# Designing a nanobody against GEO12983p1

The target is GEO12983p1, from the melanogaster group.

Target sequence: MAQRERKAGVVKRDKADKWNHVETARYFRDLQENEVRTMHYLGLAYVVLSRRPNLQLKVPLSTQNYEDGAIVGAGERGGYALQLLFTCAANYPLARPLVEIVEKRNVSDAFEQVLRKEIDLILEEHLGLQMIVPVVTRLQITLNTEMKRQRF

Starting nanobody, numbered sequentially rather than by an antibody scheme: QVQLQESGGGLVQPGSSLRLSCAASGFTFSDYMMAWVRQAPGKGPEWVSSIRGIGGTTWYATSVKGRFSISRDNPSKTLYLQMNSLRPEDSAVYYCARIVIQRGGEGLIYRGQGTQVTVSS

Here is the predicted structure of the unmutated complex.
Amino acid sequence: MAQRERKAGVVKRDKADKWNHVETARYFRDLQENEVRTMHYLGLAYVVLSRRPNLQLKVPLSTQNYEDGAIVGAGERGGYALQLLFTCAANYPLARPLVEIVEKRNVSDAFEQVLRKEIDLILEEHLGLQMIVPVVTRLQITLNTEMKRQRF
Amino acid sequence: QVQLQESGGGLVQPGSSLRLSCAASGFTFSDYMMAWVRQAPGKGPEWVSSIRGIGGTTWYATSVKGRFSISRDNPSKTLYLQMNSLRPEDSAVYYCARIVIQRGGEGLIYRGQGTQVTVSS
Repeated sequence: MAQRERKAGVVKRDKADKWNHVETARYFRDLQENEVRTMHYLGLAYVVLSRRPNLQLKVPLSTQNYEDGAIVGAGERGGYALQLLFTCAANYPLARPLVEIVEKRNVSDAFEQVLRKEIDLILEEHLGLQMIVPVVTRLQITLNTEMKRQRF
Repeated sequence: QVQLQESGGGLVQPGSSLRLSCAASGFTFSDYMMAWVRQAPGKGPEWVSSIRGIGGTTWYATSVKGRFSISRDNPSKTLYLQMNSLRPEDSAVYYCARIVIQRGGEGLIYRGQGTQVTVSS
């Protein structure tokens, strides 16, 4: 006879168990690793700065007309470039990553605030799901749209 | 009391299909993101797929995308995993998981007792 049928724990077999610390940490790590693989499959540029203790990524974004080091004449626009620095908590994506805009090129303070507001909206919209891919892809669109608006 | 009961596992040959079910009770099913997680002997848990409570948005691990399909029926409080083109490396105990998202805090993950899937070559 199976001993498991006689134990006082039979009622527990129908009851949901809360994951322990190790199982929970493994789950989040797997989600984070899957997101990095997704970025690779989509052909997005990125650099993994750290996987331990937490995922940290840097993602370059630029417009088509951006040329690093190019000399731009008076009245011309040189395009936009920036780096997004993502620093994830251990329980990402159940918690928002810290997202920093660094190494900005031609991005005014006012435009940066537009980008920051958009990032915040996307993070809230995707809480519990992968967030880095949607932030990267939508901000690329925003940069391109702003580049087009600068044509008179 | 949160209850999650998985079923539908079994021993099958490679290339076969199985459909897992998870009966949920003790909470408002449609309010929660649900997931399938699997665990092979001697390994840590591996995320398989997630689905939002309403709207049906789904996510898949790259190892199963195109072969597995997650779905839910909110009226019957049931979560499903359709597994096609099964491989020996899919062998594991499969757990139904409820994901609780807390703003500014840690999420909580509840799982059932699991159902065994064995794909024998």

All structures and effects on binding here are computed predictions, presumably sensible but never measured.

## Mutant 1

The nanobody changes R to I at position 52 in CDR2 and R to K at position 103 in CDR3. R52 hydrogen-bonds to the backbone of target E125 and rests against L129, while R103 forms a salt bridge with target E124.

The mutant ranks worse than the starting parent sequence and cannot be placed reliably. Losing the R52 hydrogen bond may contribute, but the two changes cannot be separated.

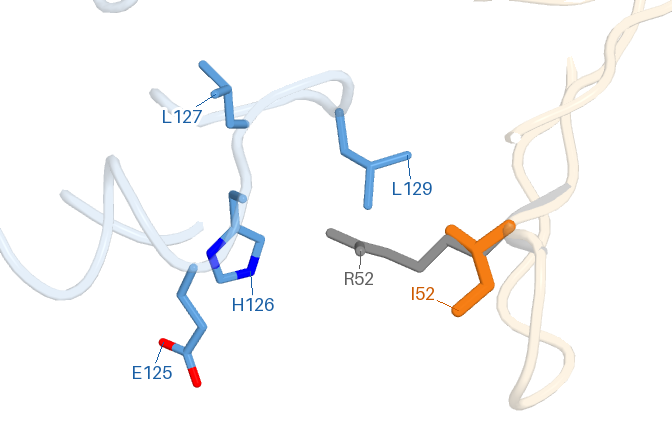
R to I at position 52, overlaid on the parent pose near target E125, H126, L127 and L129, with the old side chain gray, the new one orange and target residues blue. Here and below, any dashes link polar atoms that lie close in one sampled model; some don't hold up in repeat predictions, and the text doesn't count them.

## Mutant 2

M to W at position 33 in CDR1 comes with R to V at position 103. M33 lies against target G128 and L129, and R103 pairs with target E124.

Predicted affinity is lower, and the pose is uncertain. The indole may be too bulky for this target loop, though valine also gives up the salt bridge.

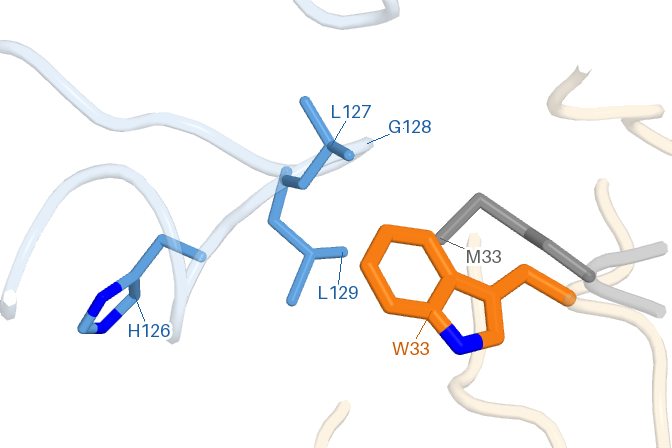
M to W at position 33, beside target H126, L127, G128 and L129.

## Mutant 3

W to R at position 59 replaces a CDR2 ring that covers target L129 and Q130.

The predicted effect is negative. No dependable pose emerges, so it is only an inference that this parent sequence needs the ring's broad surface.

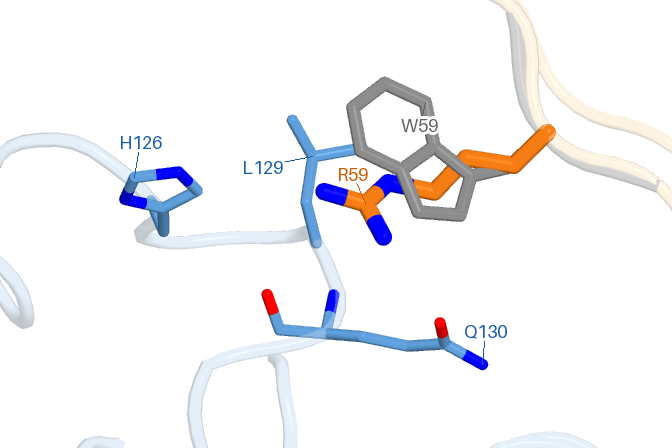
W to R at position 59, overlaid on the parent pose near target H126, L129 and Q130.

## Mutant 4

R to Q at position 52 alters only the side chain that reaches target L129 and the E125 backbone.

It ranks worse, with no trustworthy placement. Glutamine can still donate a hydrogen bond, but perhaps cannot reproduce arginine's contacts in this setting.

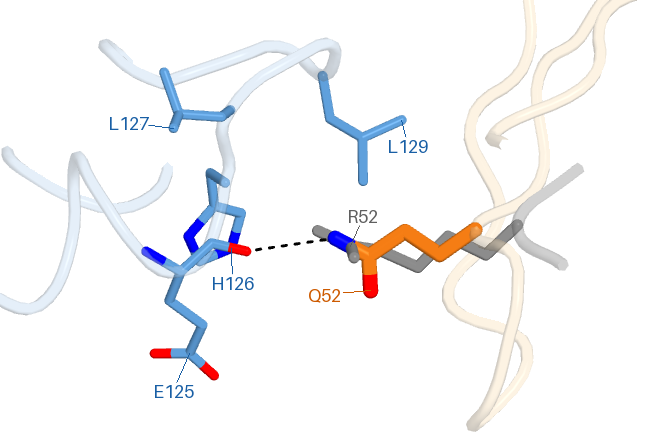
R to Q at position 52, with target E125, H126, L127 and L129.

## Mutant 5

R to E at position 103 reverses the charge that pairs with target E124.

Predicted affinity is essentially unchanged, and the parent sequence stays. E103 makes no lasting contact, which suggests that the salt bridge contributes little, as is common for ion pairs exposed to water.

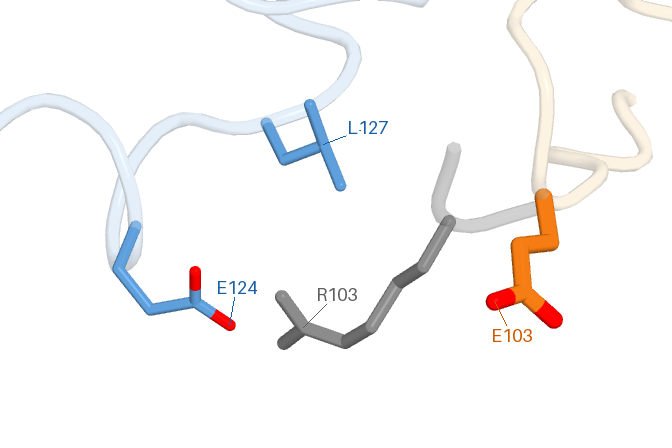
R to E at position 103, with target E124 and L127.

## Mutant 6

A to I at position 35 in CDR1 accompanies G to Y at position 107 in CDR3. A35 just reaches target Y27, and G107 grazes target N91 and L94.

The pair ranks worse and leaves the binding mode unresolved. Either small residue may occupy a spot with little room to spare.

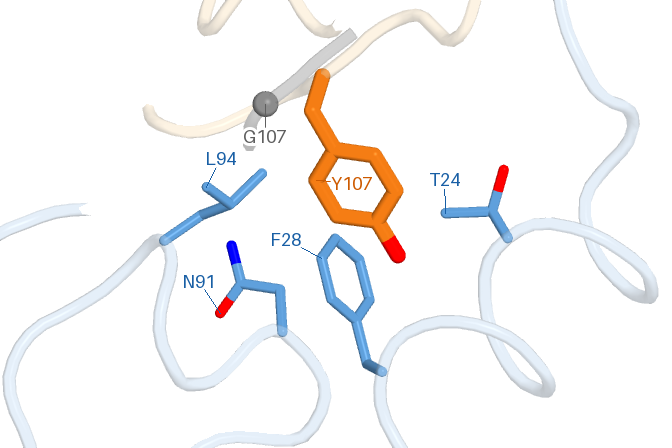
G to Y at position 107, overlaid on the parent pose near target T24, F28, N91 and L94.

## Mutant 7

The changes are M to I at position 33 and L to S at position 108. M33 contacts target G128 and L129, whereas L108 in CDR3 has no consistent partner.

Predicted affinity is much higher, and this becomes the parent sequence. I33 keeps both contacts, S108 brushes target K18, and framework W47 gains packing against target Q130. The stiffer isoleucine may fit the loop better, or serine may help by replacing an idle hydrophobic group; neither is tested alone.

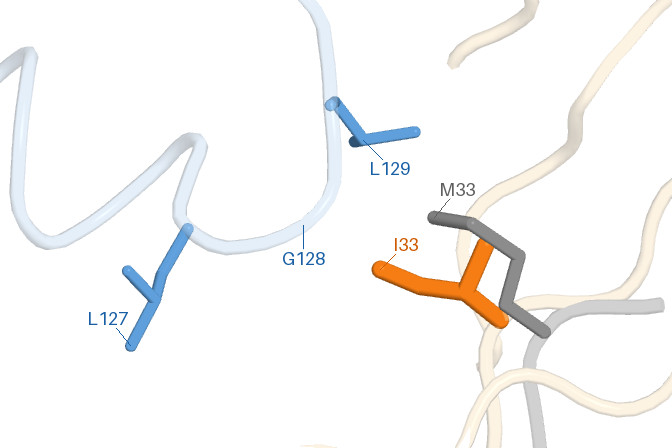
M to I at position 33, against target L127, G128 and L129.

## Mutant 8

S to I at position 50 enlarges a CDR2 residue in marginal contact with target Y27 and L129.

The predicted effect is strongly negative, and the complex is poorly defined. Despite the hydrophobic neighbours, a branched side chain probably lacks space here.

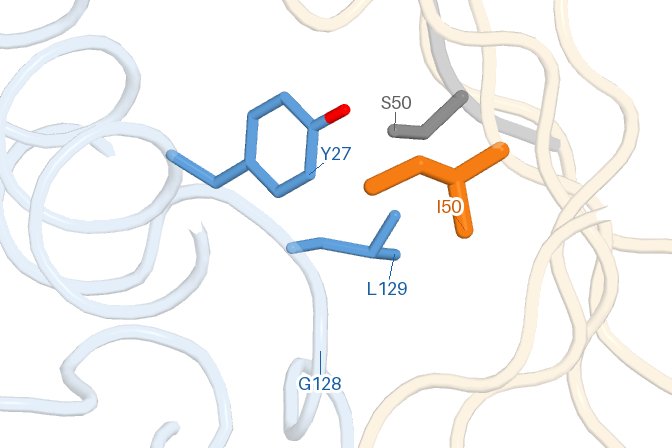
S to I at position 50, near target Y27, G128 and L129.

## Mutant 9

S to D at position 108 puts an acid where serine lightly touches target K18.

This mutant ranks worse. D108 does pack against K18 and form a salt bridge, but the backbone of binder T62 loses its hydrogen bond to target N34, and binder Q113 leaves target R13. The new ion pair apparently does not repay these framework losses.

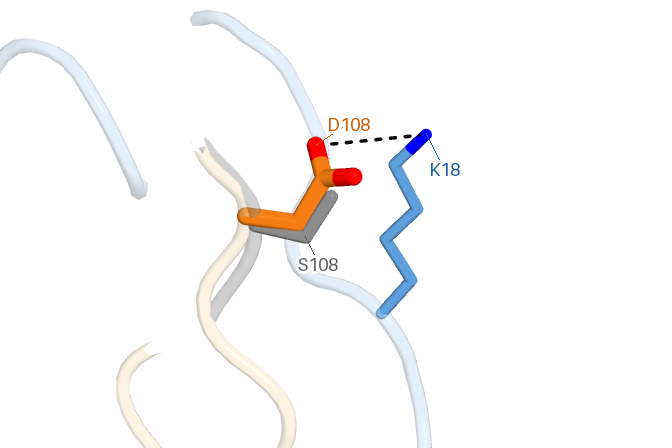
S to D at position 108, beside target K18.

## Mutant 10

I to Y at position 109 changes a CDR3 residue that sits against target W19 and Y27 and shares a backbone hydrogen bond with W19.

Predicted affinity is much lower, with no credible pose. The target's aromatic patch seems to suit a compact aliphatic group better than a long, polar-tipped ring.

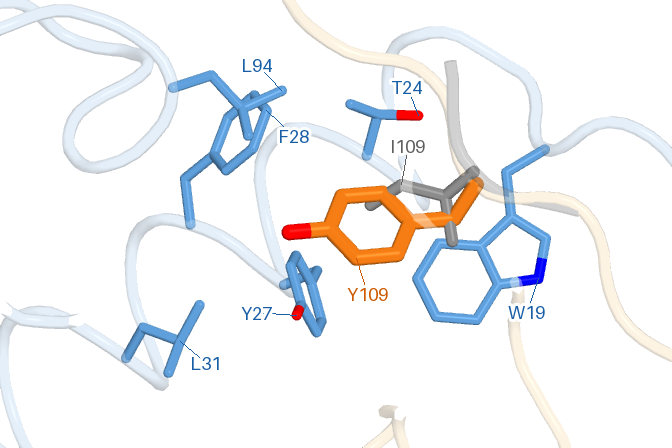
I to Y at position 109, overlaid on the parent pose among target W19, T24, Y27, F28, L31 and L94.

## Mutant 11

G to H at position 107 is paired with Y to K at position 110. G107 skims target L94, and Y110 lies along target K18.

The mutant ranks far worse, and its placement is unreliable. Histidine could crowd the interface, and lysine could repel target K18; either might be responsible.

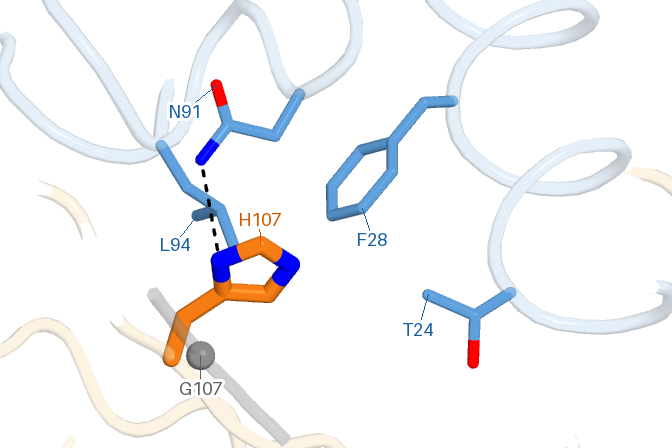
G to H at position 107, near target T24, F28, N91 and L94.

## Mutant 12

Here I to Y at position 33 joins Y to K at position 110. I33 rests on target G128 and L129, and Y110 on target K18.

The predicted effect is large and negative, without a settled pose. K110 is suspect because it also occurs in mutant 11, but so is an aromatic at 33, as in mutant 2.

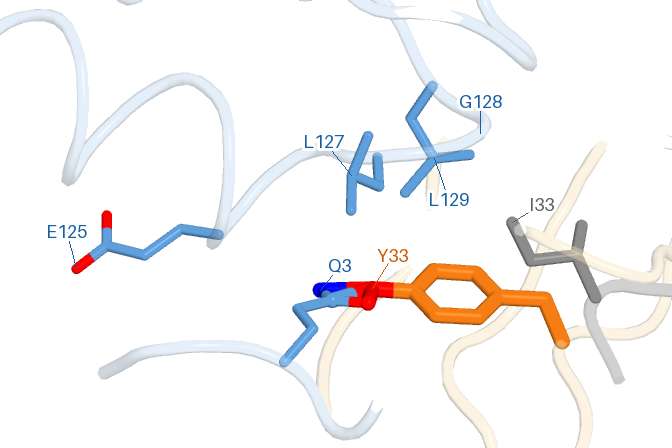
I to Y at position 33, with target Q3, E125, L127, G128 and L129.

## Mutant 13

G to D at position 107 comes with I to Y at position 109. The glycine grazes target L94, while the isoleucine contacts target W19 and Y27.

This ranks far worse. D107 finds no stable partner. Y109 keeps the backbone bond and meets target W19, T24, F28 and L94, but no longer Y27. Other contacts rearrange: target L129, for instance, loses binder I33 and gains T57. Tyrosine alone is already costly in mutant 10, so it may explain much of the drop.

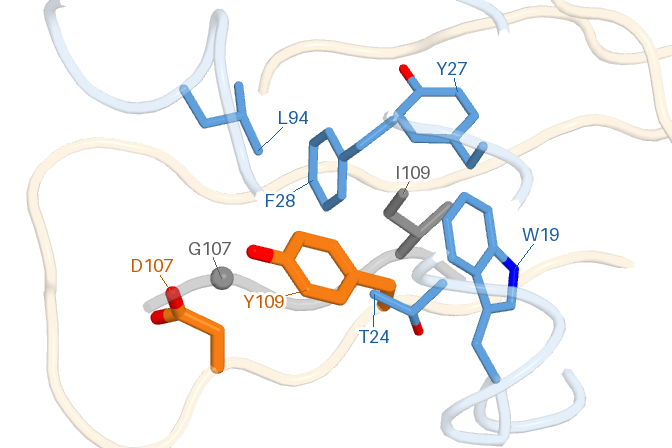
I to Y at position 109 and G to D at position 107, with target W19, T24, Y27, F28 and L94.

## Mutant 14

D to N at position 31 is combined with R to N at position 52. D31 in CDR1 has no persistent contact, and R52 still reaches target E125 and L129.

The mutant ranks better, and both changes enter the parent sequence. N31 remains unengaged and N52 only brushes target L129. Binder T57 now packs against L129 and W59 against target V133, while W47 loses target Q130 and I101 loses target G128. A shorter residue at 52 may let CDR2 settle differently, though removing the charge at 31 could also matter.

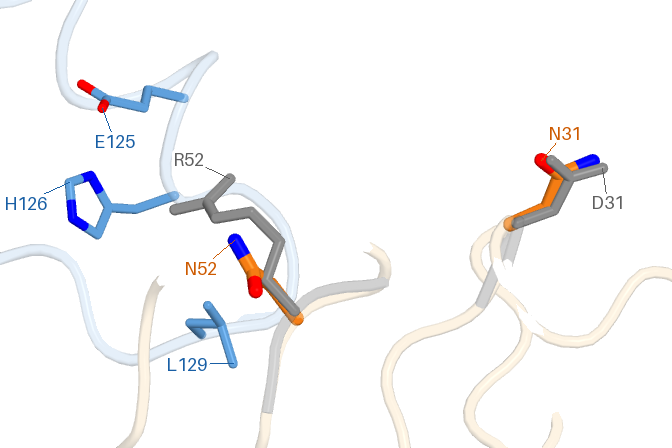
R to N at position 52 and D to N at position 31, with target E125, H126 and L129.

## Mutant 15

W to R at position 59 is tried on the new parent sequence, where the tryptophan covers target L129, Q130, V133 and P134.

Predicted affinity is higher, and the change is kept. R59 retains packing against target L129 and Q130 and hydrogen-bonds to H126 and the Q130 backbone. The same change ranks worse in mutant 3, so context matters. Possibly the removal of R52 frees space or relieves repulsion, although three other positions also differ.

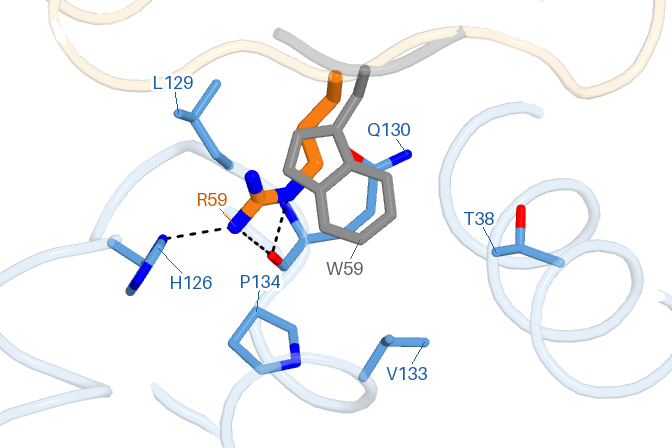
W to R at position 59, among target T38, H126, L129, Q130, V133 and P134.

## Mutant 16

Y to P at position 110 replaces the ring lying against target K18.

The ranking is about level, so the parent sequence is retained. P110 just reaches target D17 and the nanobody shifts: its Q39 gains hydrogen bonds to target W19 and E23, while its V2 and Q3 release target A16 and D14. The gains and losses plausibly cancel.

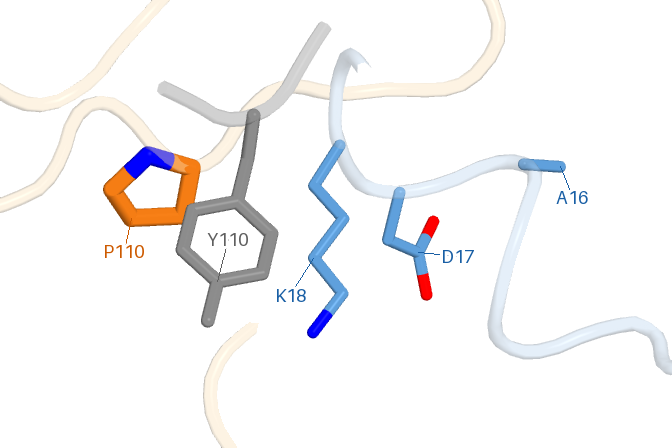
Y to P at position 110, beside target A16, D17 and K18.

## Mutant 17

R to T at position 59 accompanies S to W at position 108. R59 hydrogen-bonds to target H126 and Q130, and S108 lightly contacts target K18.

The predicted effect is strongly negative. T59 scarcely reaches target L129 and Q130, W108 leans on target K18, and binder I99 loses target L94. The missing arginine hydrogen bonds are a likely cost, but bulk at 108 may add to it.

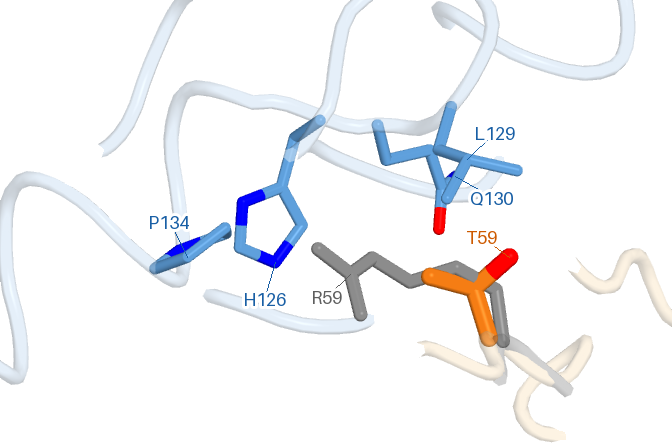
R to T at position 59, with target H126, L129, Q130 and P134.

## Mutant 18

I to L at position 51 is made with I to Y at position 109. I51 in CDR2 grazes target L129, while I109 nestles among target W19, T24 and Y27.

Predicted affinity is far lower, and no reliable complex emerges. This fits the other Y109 mutants and says little about L51.

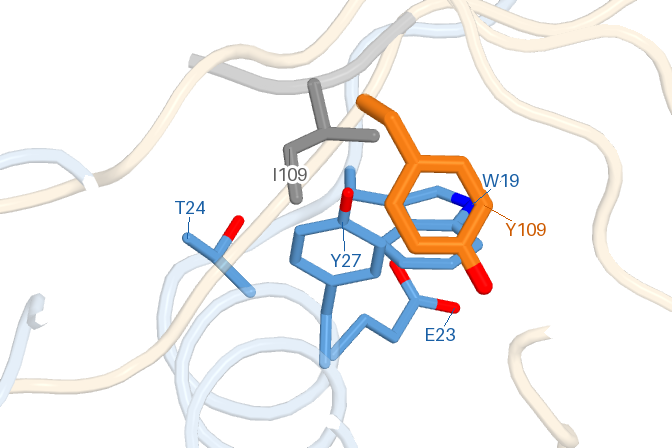
I to Y at position 109, overlaid on the parent pose near target W19, E23, T24 and Y27.

## What the predictions favor

The best design is mutant 15, which carries N31, I33, N52, R59 and S108. It ranks far better than the start, and its interface is predicted with confidence.

Final sequence: QVQLQESGGGLVQPGSSLRLSCAASGFTFSNYIMAWVRQAPGKGPEWVSSINGIGGTTRYATSVKGRFSISRDNPSKTLYLQMNSLRPEDSAVYYCARIVIQRGGEGSIYRGQGTQVTVSS

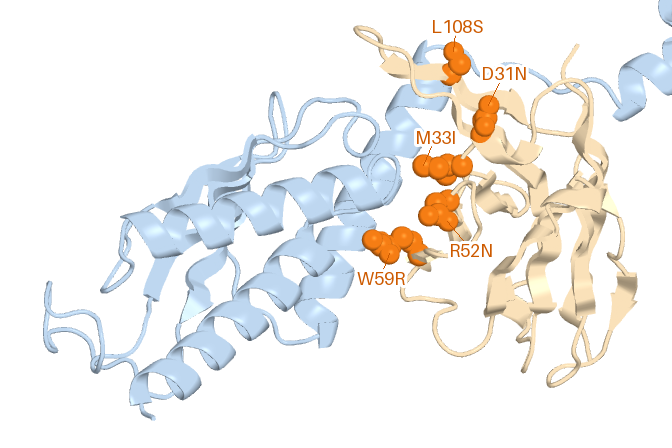
The final complex, with the target pale blue, the binder pale orange and side chains that differ from the start as orange spheres.

Much of the modelled interface comes from unchanged framework. Binder V2, L4 and R111 pair backbones with target A16, D14 and D17, respectively. Binder V37, P45, W47 and T62 line the target's helical surface from R26 to T38. Their importance is inferred from contacts alone.

In CDR3, the predictions favor aliphatic packing: I109 against target W19, T24 and Y27, with the untested I99 and I101 against target L94. At the target's H126 to Q130 segment, they favor binder I33, introduced with S108, and a long hydrogen-bond donor, R59, which helps in the background carrying N52 but not in the starting one.

They argue against tyrosine at binder position 109 and isoleucine at 50. From paired changes only, they also disfavor aromatics at 33, lysine at 110 and replacing G107. Salt bridges at 103 or 108 bring no evident predicted benefit, so the preference seems to be for closely fitting side chains that preserve the backbone hydrogen bonds.